# A minibinder on the strands of a cupin domain

The target is the (S)-ureidoglycine aminohydrolase cupin domain-containing protein of Rhodymeniophycidae, possibly shown as a single domain: MAFVLSPGVAPRRFSVSVSPQKNTRFVLANARQPARMSVQEKAIEKGGGMKVIKAADENVIAELGCRSWDKWGCEPSTFDWTYSDDEICLVLEGDFTVKPADGSDSMDVQAGDIAFFPKGMSCVWEVRKAVDKHFLFGKSL

The starting design is a 74-residue minibinder: QYFDESKLNADEKIVLSMAKAANMFFNKGDYYTADYMFFVIGMYIDDEANTVSDEVVEYAERRWALVLQKIAEQ

Predicted complex (target, then binder):
């Protein structure tokens, strides 16, 4: 079988096989990488497939559009829950822990955090301070 | 309402567990939290991957109707 080139993969500015200016090309290729971590790279993985960005800065919040999402909150409480859809949220106020029913690592969430909860995860919510958050269904980190 | 747990499938147990949470907020007078929770329960029931008997669906619908009535009285 012949080697495989990805047809149409070579962008108009892309040079595939040439080592022109080897040092320059490698430097430029490395310089093409983002200077900042992506939103996905900033997320910390927790149990049950959950993820959290602790104390998210305004650039992350703006990139995700969190402040335009619907609002939700609840009083301090403890309850069982199961996620019917993926959910991402920006927590404006609150202090809570989400404990996956499968016993995997719990996630602590506080004001300023962005949290992700995967569809199908069963858990216990333990709310210590009243929650006020923006949320969106069907979105992941 | 009573359900014999030995006759419930896994999806029905999940719906009833979430309804228990929603009912707790309803009983505290937090009708908006209860309304949100029943909306999510509805998403679970409507997902074709999940199998929930008419009896359990009708129970959740009756509980949600009470929440909506309380909100309308606000």
């Amino acid at each position: 079988m012949a080697f495989v080139l990805s047809p149409g993969v070579a962008p108009r500015r892309f040079s595939v096989s040439v080592s022109p200016q080897k040092n320059t090309r490698f430097v430029l290729a490395n310089a093409r990488q983002p200077a900042r971590m992506s939103v996905q790279e900033k997320a910390i993985e927790k149990g049950g497939g959950m993820k959290v960005i602790k104390a998210a800065d305004e650039n992350v919040i703006a990139e995700l559009g969190c402040r335009s999402w619907d609002k939700w909150g609840c009083e301090p409480s403890t309850f069982d829950w199961t996620y019917s859809d993926d959910e991402i949220c920006l927590v404006l106020e609150g202090d809570f822990t989400v404990k996956p029913a499968d016993g995997s690592d719990s996630m602590d969430v506080q004001a300023g955090d962005i949290a992700f909860f995967p569809k199908g995860m069963s858990c216990v919510w333990e709310v210590r301070k009243a929650v006020d958050k923006h949320f969106l269904f069907g979105k992941s980190l | 309402q009573y359900f014999d747990e030995s006759k419930l499938n896994a999806d029905e147990k999940i719906v009833l567990s979430m309804a228990k949470a929603a009912n707790m907020f309803f009983n505290k007078g937090d009708y908006y939290t209860a309304d949100y929770m029943f909306f999510v329960i509805g998403m679970y029931i409507d997902d074709e991957a999940n199998t929930v008997s008419d009896e359990v669906v009708e129970y959740a619908e009756r509980r949600w109707a009470l929440v909506l009535q309380k909100i309308a009285e606000q």

The site lies mostly on target strands, which present the aromatic residues W72, F79, W81, F135 and F137 alongside polar T82 and E87. Nearby target loops contribute E75, S84, D85 and K119. The binder meets this surface mainly with helices 1 and 2.

All structures and outcomes here are computed, and none has been checked by experiment. Each trial mutates the binder and is compared with the parent sequence, the best design up to that point.

## The central helices and helix 3

Trial 1. What does M18I do in helix 1?

Result: It underperforms badly in silico. Binder M18 lies against target W81 and T82, whereas the isoleucine variant cannot be placed reliably. A shorter side chain, branched near the backbone, probably fits less well than flexible methionine.

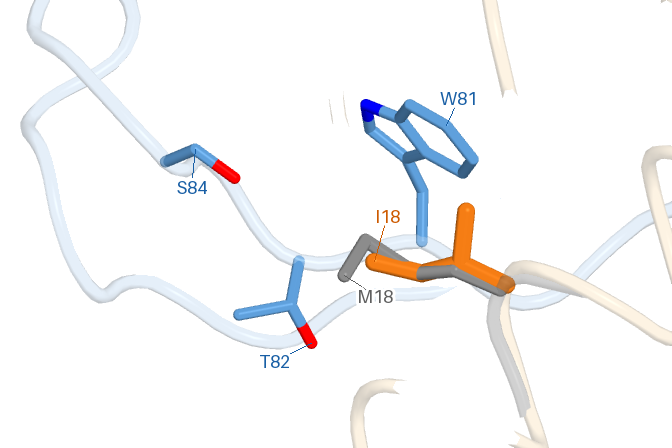
M18I laid onto the parent's pose near target W81, T82 and S84, with the old side chain gray, the new one orange and target residues blue. In every panel, a dashed line is a polar contact in that particular model; a bond that most other predictions lack is treated as absent in the text.

Trial 2. How do A60V and W64Y fare in helix 3?

Result: The pair is far inferior by the score. Neither original residue touches the target consistently. Both replacements reach target F3, and binder F39 picks up target L5, but these added contacts do not explain the drop.

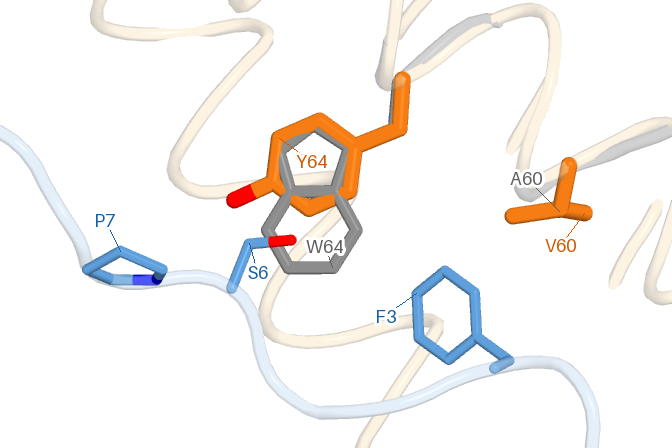
A60V and W64Y near target F3, S6 and P7, with the old binder laid onto the new pose.

Trial 3. What if A60V is paired with D46N in helix 2?

Result: This variant underperforms by a wide margin in silico. Neither position has a lasting target contact before or after, yet the binder moves and its Y44 leaves target S84. A60V, shared with trial 2, may crowd the binder's own fold, though it is not tested alone.

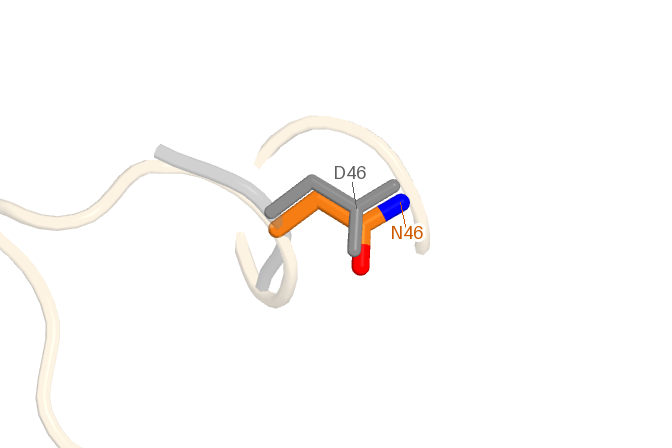
D46N, with no target residue close enough to draw.

Trial 4. What follows from M18F in helix 1 with Y44R in helix 2?

Result: The design is greatly inferior by the score. In the parent sequence, M18 covers target W81 and T82, and Y44 rests on target S84. The variant has no dependable placement. A rigid ring may be awkward at 18, but this trial cannot separate the mutations.

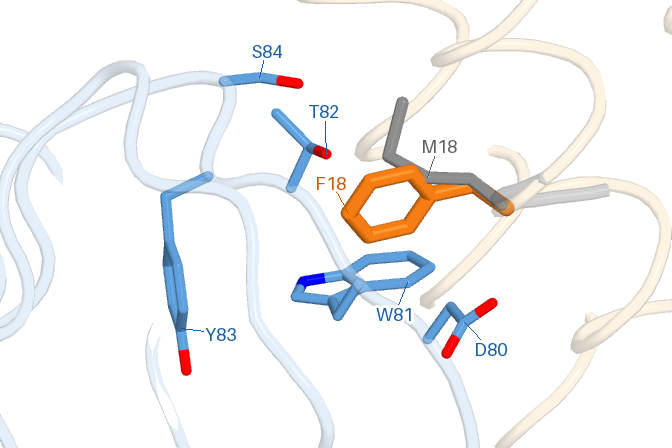
M18F laid onto the parent's pose near target W81, T82 and S84.

Trial 5. What is the effect of L68K in helix 3?

Result: It outperforms the parent sequence in silico and is carried forward. The pose changes, although neither leucine nor lysine holds a target contact. Lysine may suit a solvent-facing position, but the contacts offer no explanation.

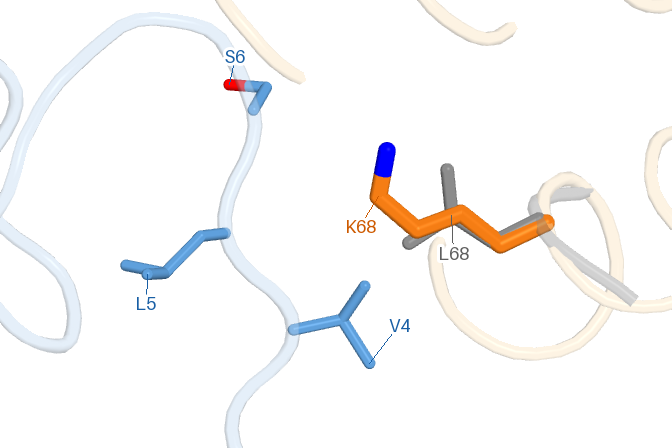
L68K near target V4, L5 and S6, with the old binder laid onto the new pose.

Trial 6. How does W64Y behave alone?

Result: It is about level by the score, so the parent sequence stays. Unlike tryptophan, the tyrosine settles on target F14 and V16. In the shifted pose, binder Y36 regains a hydrogen bond to target E87 and binder F39 returns to target F137. This neutral outcome adds suspicion to A60V in trial 2, although the parent sequence differs.

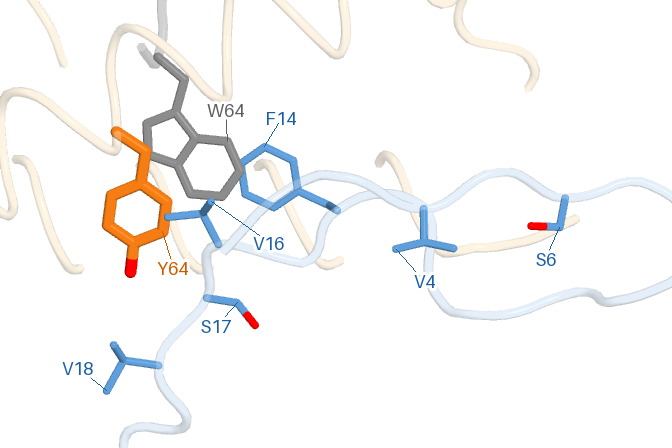
W64Y near target F14, V16 and V18.

## The aromatic face and its edges

Trial 7. What happens with D30H in the loop before helix 2 and F39M within that helix?

Result: The pair is superior by the score, and both mutations are kept. H30 touches target E75, where D30 had no stable contact, and position 39 trades target F14 for F137. As the binder shifts, its T33, M37 and V40 gain target C74, W72 and F137, respectively. Removing a negative charge near E75 may help, as may methionine's flexibility, but neither is isolated.

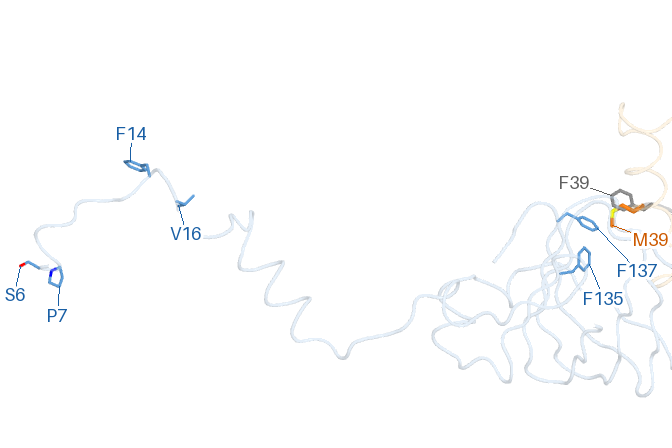
F39M near target F14, F135 and F137.

Trial 8. How do M24R and F25Y fare in helix 1?

Result: They underperform severely in silico. Binder M24 and F25 both cover target F79, and F25 also meets target C74 and S77. The variant yields no trustworthy pose. A new charge, a new hydroxyl or both may disturb this largely nonpolar patch.

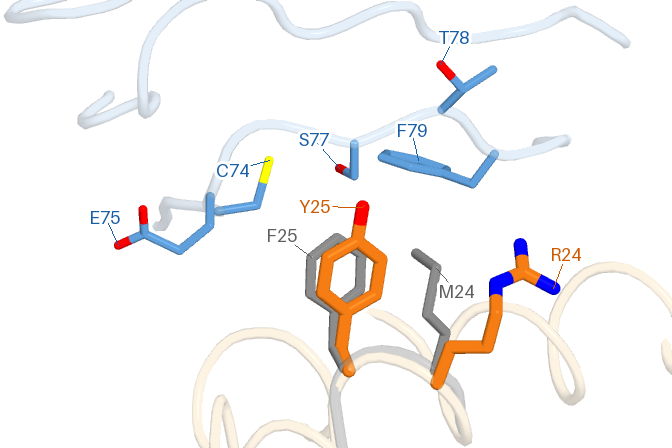
M24R and F25Y laid onto the parent's pose near target C74, S77 and F79.

Trial 9. What comes of M37L in helix 2 with D47T in the following loop?

Result: The variant is much inferior by the score. M37 spans target W72, F79 and W81, while leucine misses F79. Threonine gives up D47's salt bridge to target K119. Binder V40 also loses its backbone hydrogen bond to target S84, though binder M24 gains target S77. Lost reach and lost charge are both plausible causes.

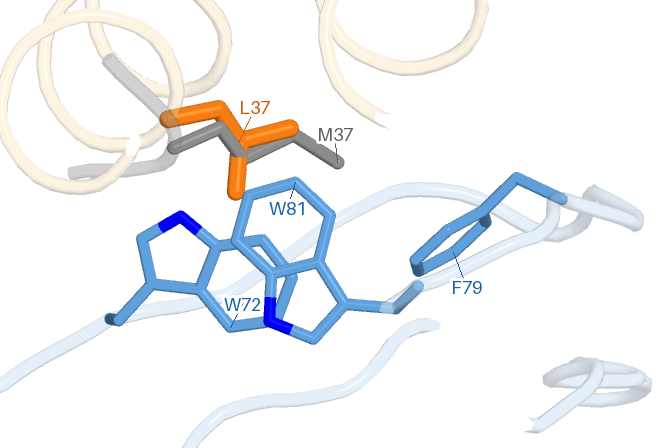
M37L near target W72, F79 and W81.

Trial 10. What does T33I do in helix 2?

Result: It underperforms in silico. T33 touches target W72 and C74 and hydrogen-bonds to W72 and the backbone of G73. Isoleucine touches all three but makes neither bond, which suggests that packing alone is insufficient. The binder shifts, its S17 bonds to target D80, and its M37 and V40 leave target W72 and F137, respectively.

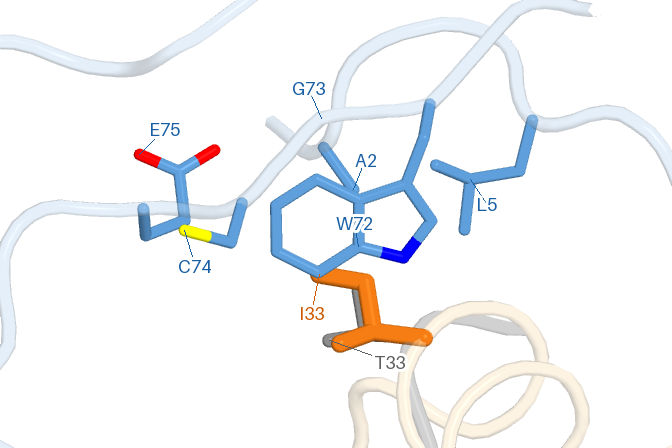
T33I near target W72, G73 and C74, with the old binder laid onto the new pose.

Trial 11. How does helix 1 respond to S17P and A21V?

Result: The design is inferior by the score, and by a long way. S17 grazes target D80, and proline loses that touch. Valine keeps A21's contact with target F79, but the pose moves and binder M24 comes off that ring. Proline may distort the helix, and valine may crowd the interface.

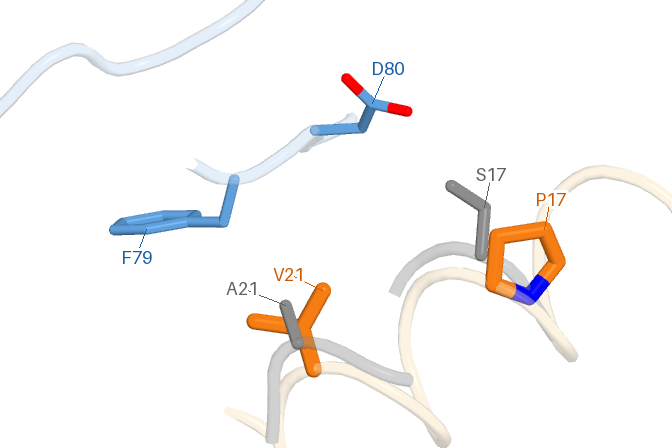
S17P and A21V near target F79 and D80.

Trial 12. What about M18T in helix 1 with Y36F in helix 2?

Result: Together they underperform heavily in silico. Threonine retains target W81 but loses T82. Phenylalanine keeps Y36's packing on target W72, F135 and F137 but lacks the hydroxyl that bonds to E87. The binder shifts, parting its T33 from target C74 and its M37 from target W72. Either mutation could be responsible.

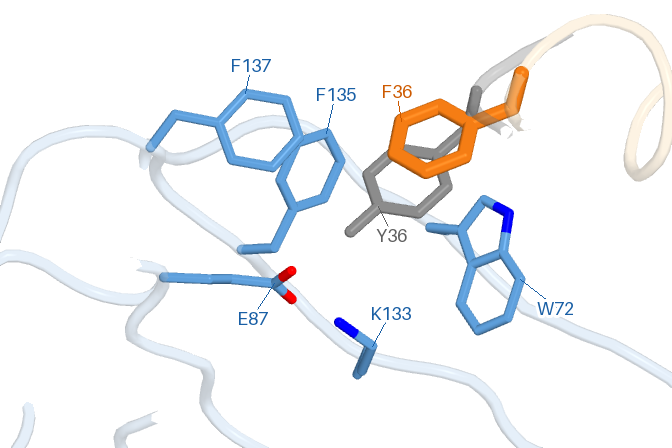
Y36F near target W72, E87, F135 and F137.

Trial 13. What if A21V comes with I14V, also in helix 1?

Result: This combination is far inferior by the score. Position 14 still touches target T82 and position 21 still touches target F79. However, binder M24 loses F79, as in trial 11, and binder F25 loses target S77. The repetition suggests that valine at 21 props the helix away, though A21V is never isolated.

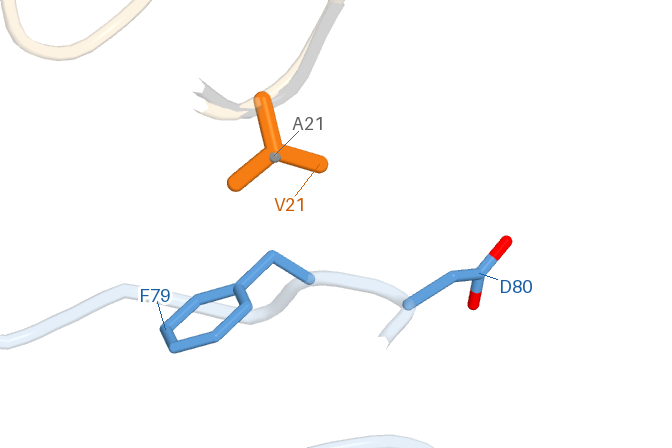
A21V near target F79 and D80, with the old binder laid onto the new pose.

Trial 14. How does M18Q fare in helix 1?

Result: It underperforms sharply in silico. Glutamine stays on target W81 and replaces methionine's packing on T82 with hydrogen bonds to the T82 backbone and S84. Binder M37 loses target W72. The new bonds may not repay the cost of burying an amide. All the replacements at 18 are consistent with a preference for a long, flexible, nonpolar side chain.

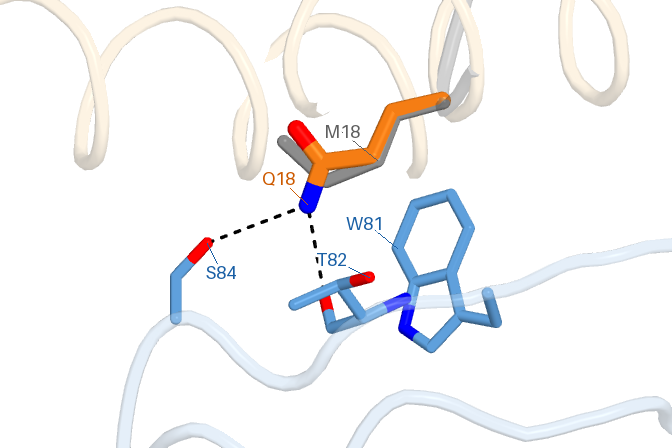
M18Q near target W81, T82 and S84, with the old binder laid onto the new pose.

## Helix 2 along the target strands and loops

Trial 15. What happens when T33I is combined with M39Y?

Result: The pair is inferior by the score. Position 33 again loses its hydrogen bonds, keeping only target C74, while position 39 moves from target F137 to V16. The pose shifts and binder M37 leaves target W72. T33I alone gives a comparable setback, so tyrosine's share is unclear.

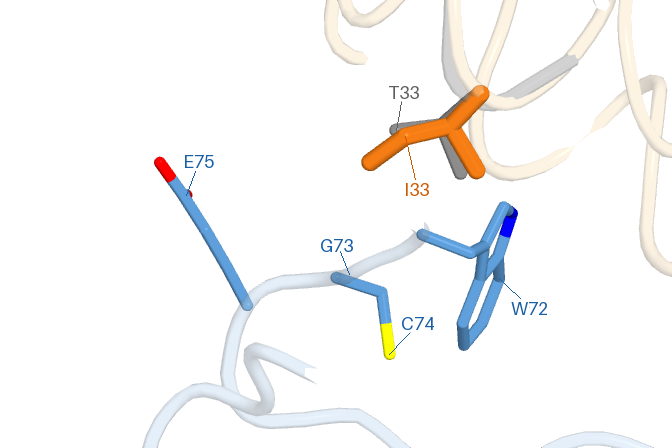
T33I near target W72, G73 and C74, with the old binder laid onto the new pose.

Trial 16. What is the effect of T33S?

Result: Serine underperforms threonine in silico. It preserves the hydrogen bonds to target W72 and G73 and the packing on W72, but loses C74. Binder M37 also leaves W72. Taken with T33I, this suggests that the position uses both threonine's hydroxyl and its methyl group.

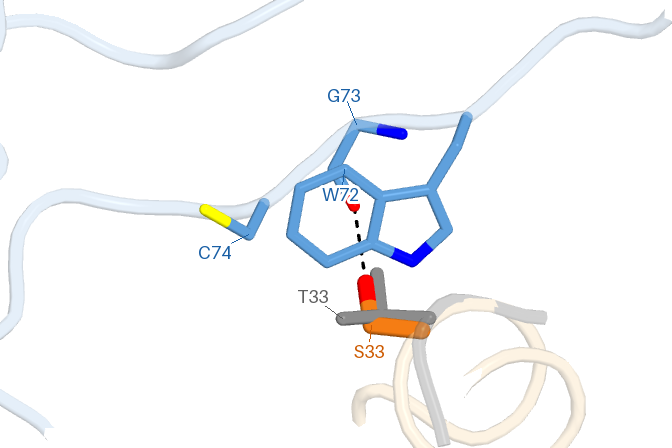
T33S near target W72, G73 and C74.

Trial 17. How do V40S and D46N fare together?

Result: They outperform the parent sequence in silico, and both are adopted. S40 gives up valine's contact with target F137, keeps W81 and the backbone hydrogen bond to S84, and adds a side-chain bond to S84. Binder A21 gains target W81. A small hydroxyl plausibly suits this boundary between aromatic strand and polar loop. Position 46 remains without a persistent contact, but D46N could contribute indirectly.

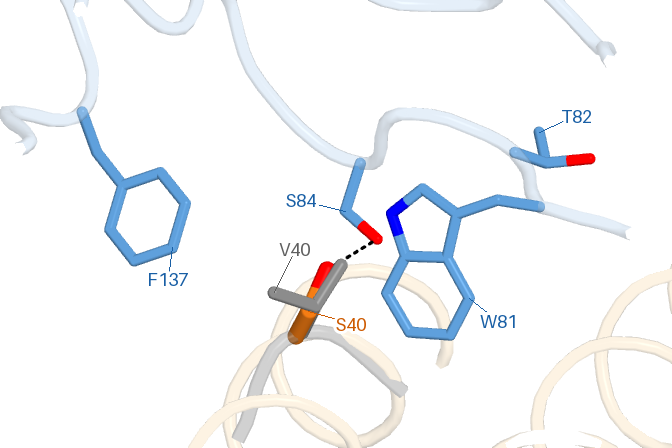
V40S near target W81, S84 and F137.

Trial 18. What do I41T and Y44R do?

Result: The variant roughly ties by the score, and the parent sequence is retained. Position 41 only brushes target S84 with either residue, while position 44 switches from target S84 to T82. This edge appears tolerant, which points toward M18F as the likelier problem in trial 4.

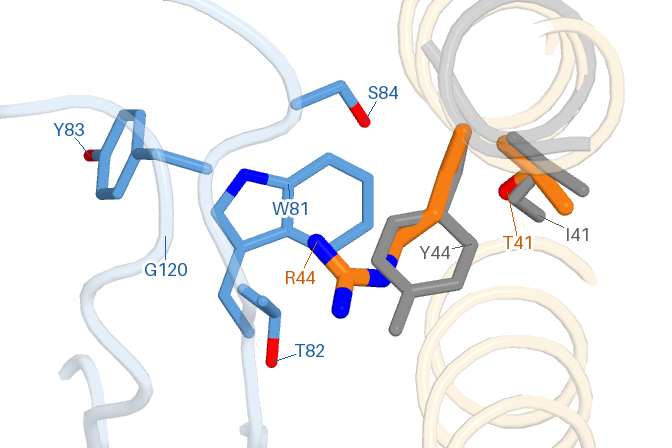
I41T and Y44R near target W81, T82 and S84, with the old binder laid onto the new pose.

## What the target wants across the interface

The best design, from trial 17, carries D30H, F39M, V40S, D46N and L68K. It is far superior to the start by the score, and its interface is predicted with confidence.

Its sequence is: QYFDESKLNADEKIVLSMAKAANMFFNKGHYYTADYMFMSIGMYINDEANTVSDEVVEYAERRWALVKQKIAEQ

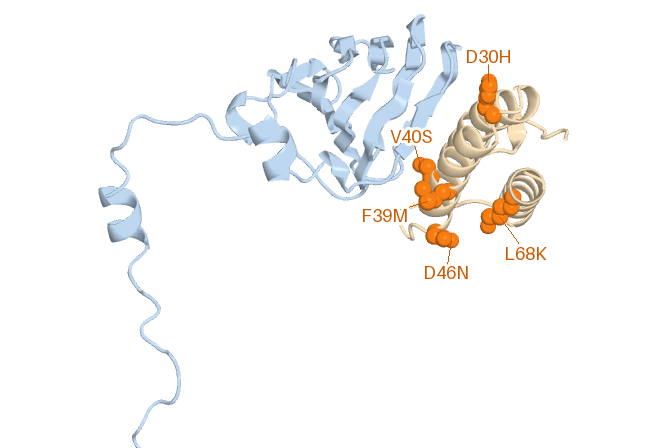
The whole final complex, with the target pale blue, the binder pale orange and side chains that differ from the start shown as orange spheres.

On binder helix 1, the predictions favor a nonpolar face over target F79, W81 and T82. Methionine at 18 is the best-supported choice. Paired mutations also argue for keeping small A21 and nonpolar I14, M24 and F25.

On helix 2, they favor threonine at 33, which combines hydrogen bonding and packing along target W72 to C74. With less certainty, they favor Y36 for bonding to target E87, M37 for spanning target F79 and W81, M39 against target F137, and S40 beside target S84. In the binder's loops, H30 meets target E75 and acidic D47 pairs with target K119. Lysine at 68 is preferred to leucine without any evident contact.

The predictions disfavor branched or polar replacements at 18 and either isoleucine or serine at 33. Valine at 21 or 60, proline at 17 and a ring at 18 are suspect, though each is seen only in combination. Extra helix 3 contacts with the target's N-terminal stretch bring no computed gain.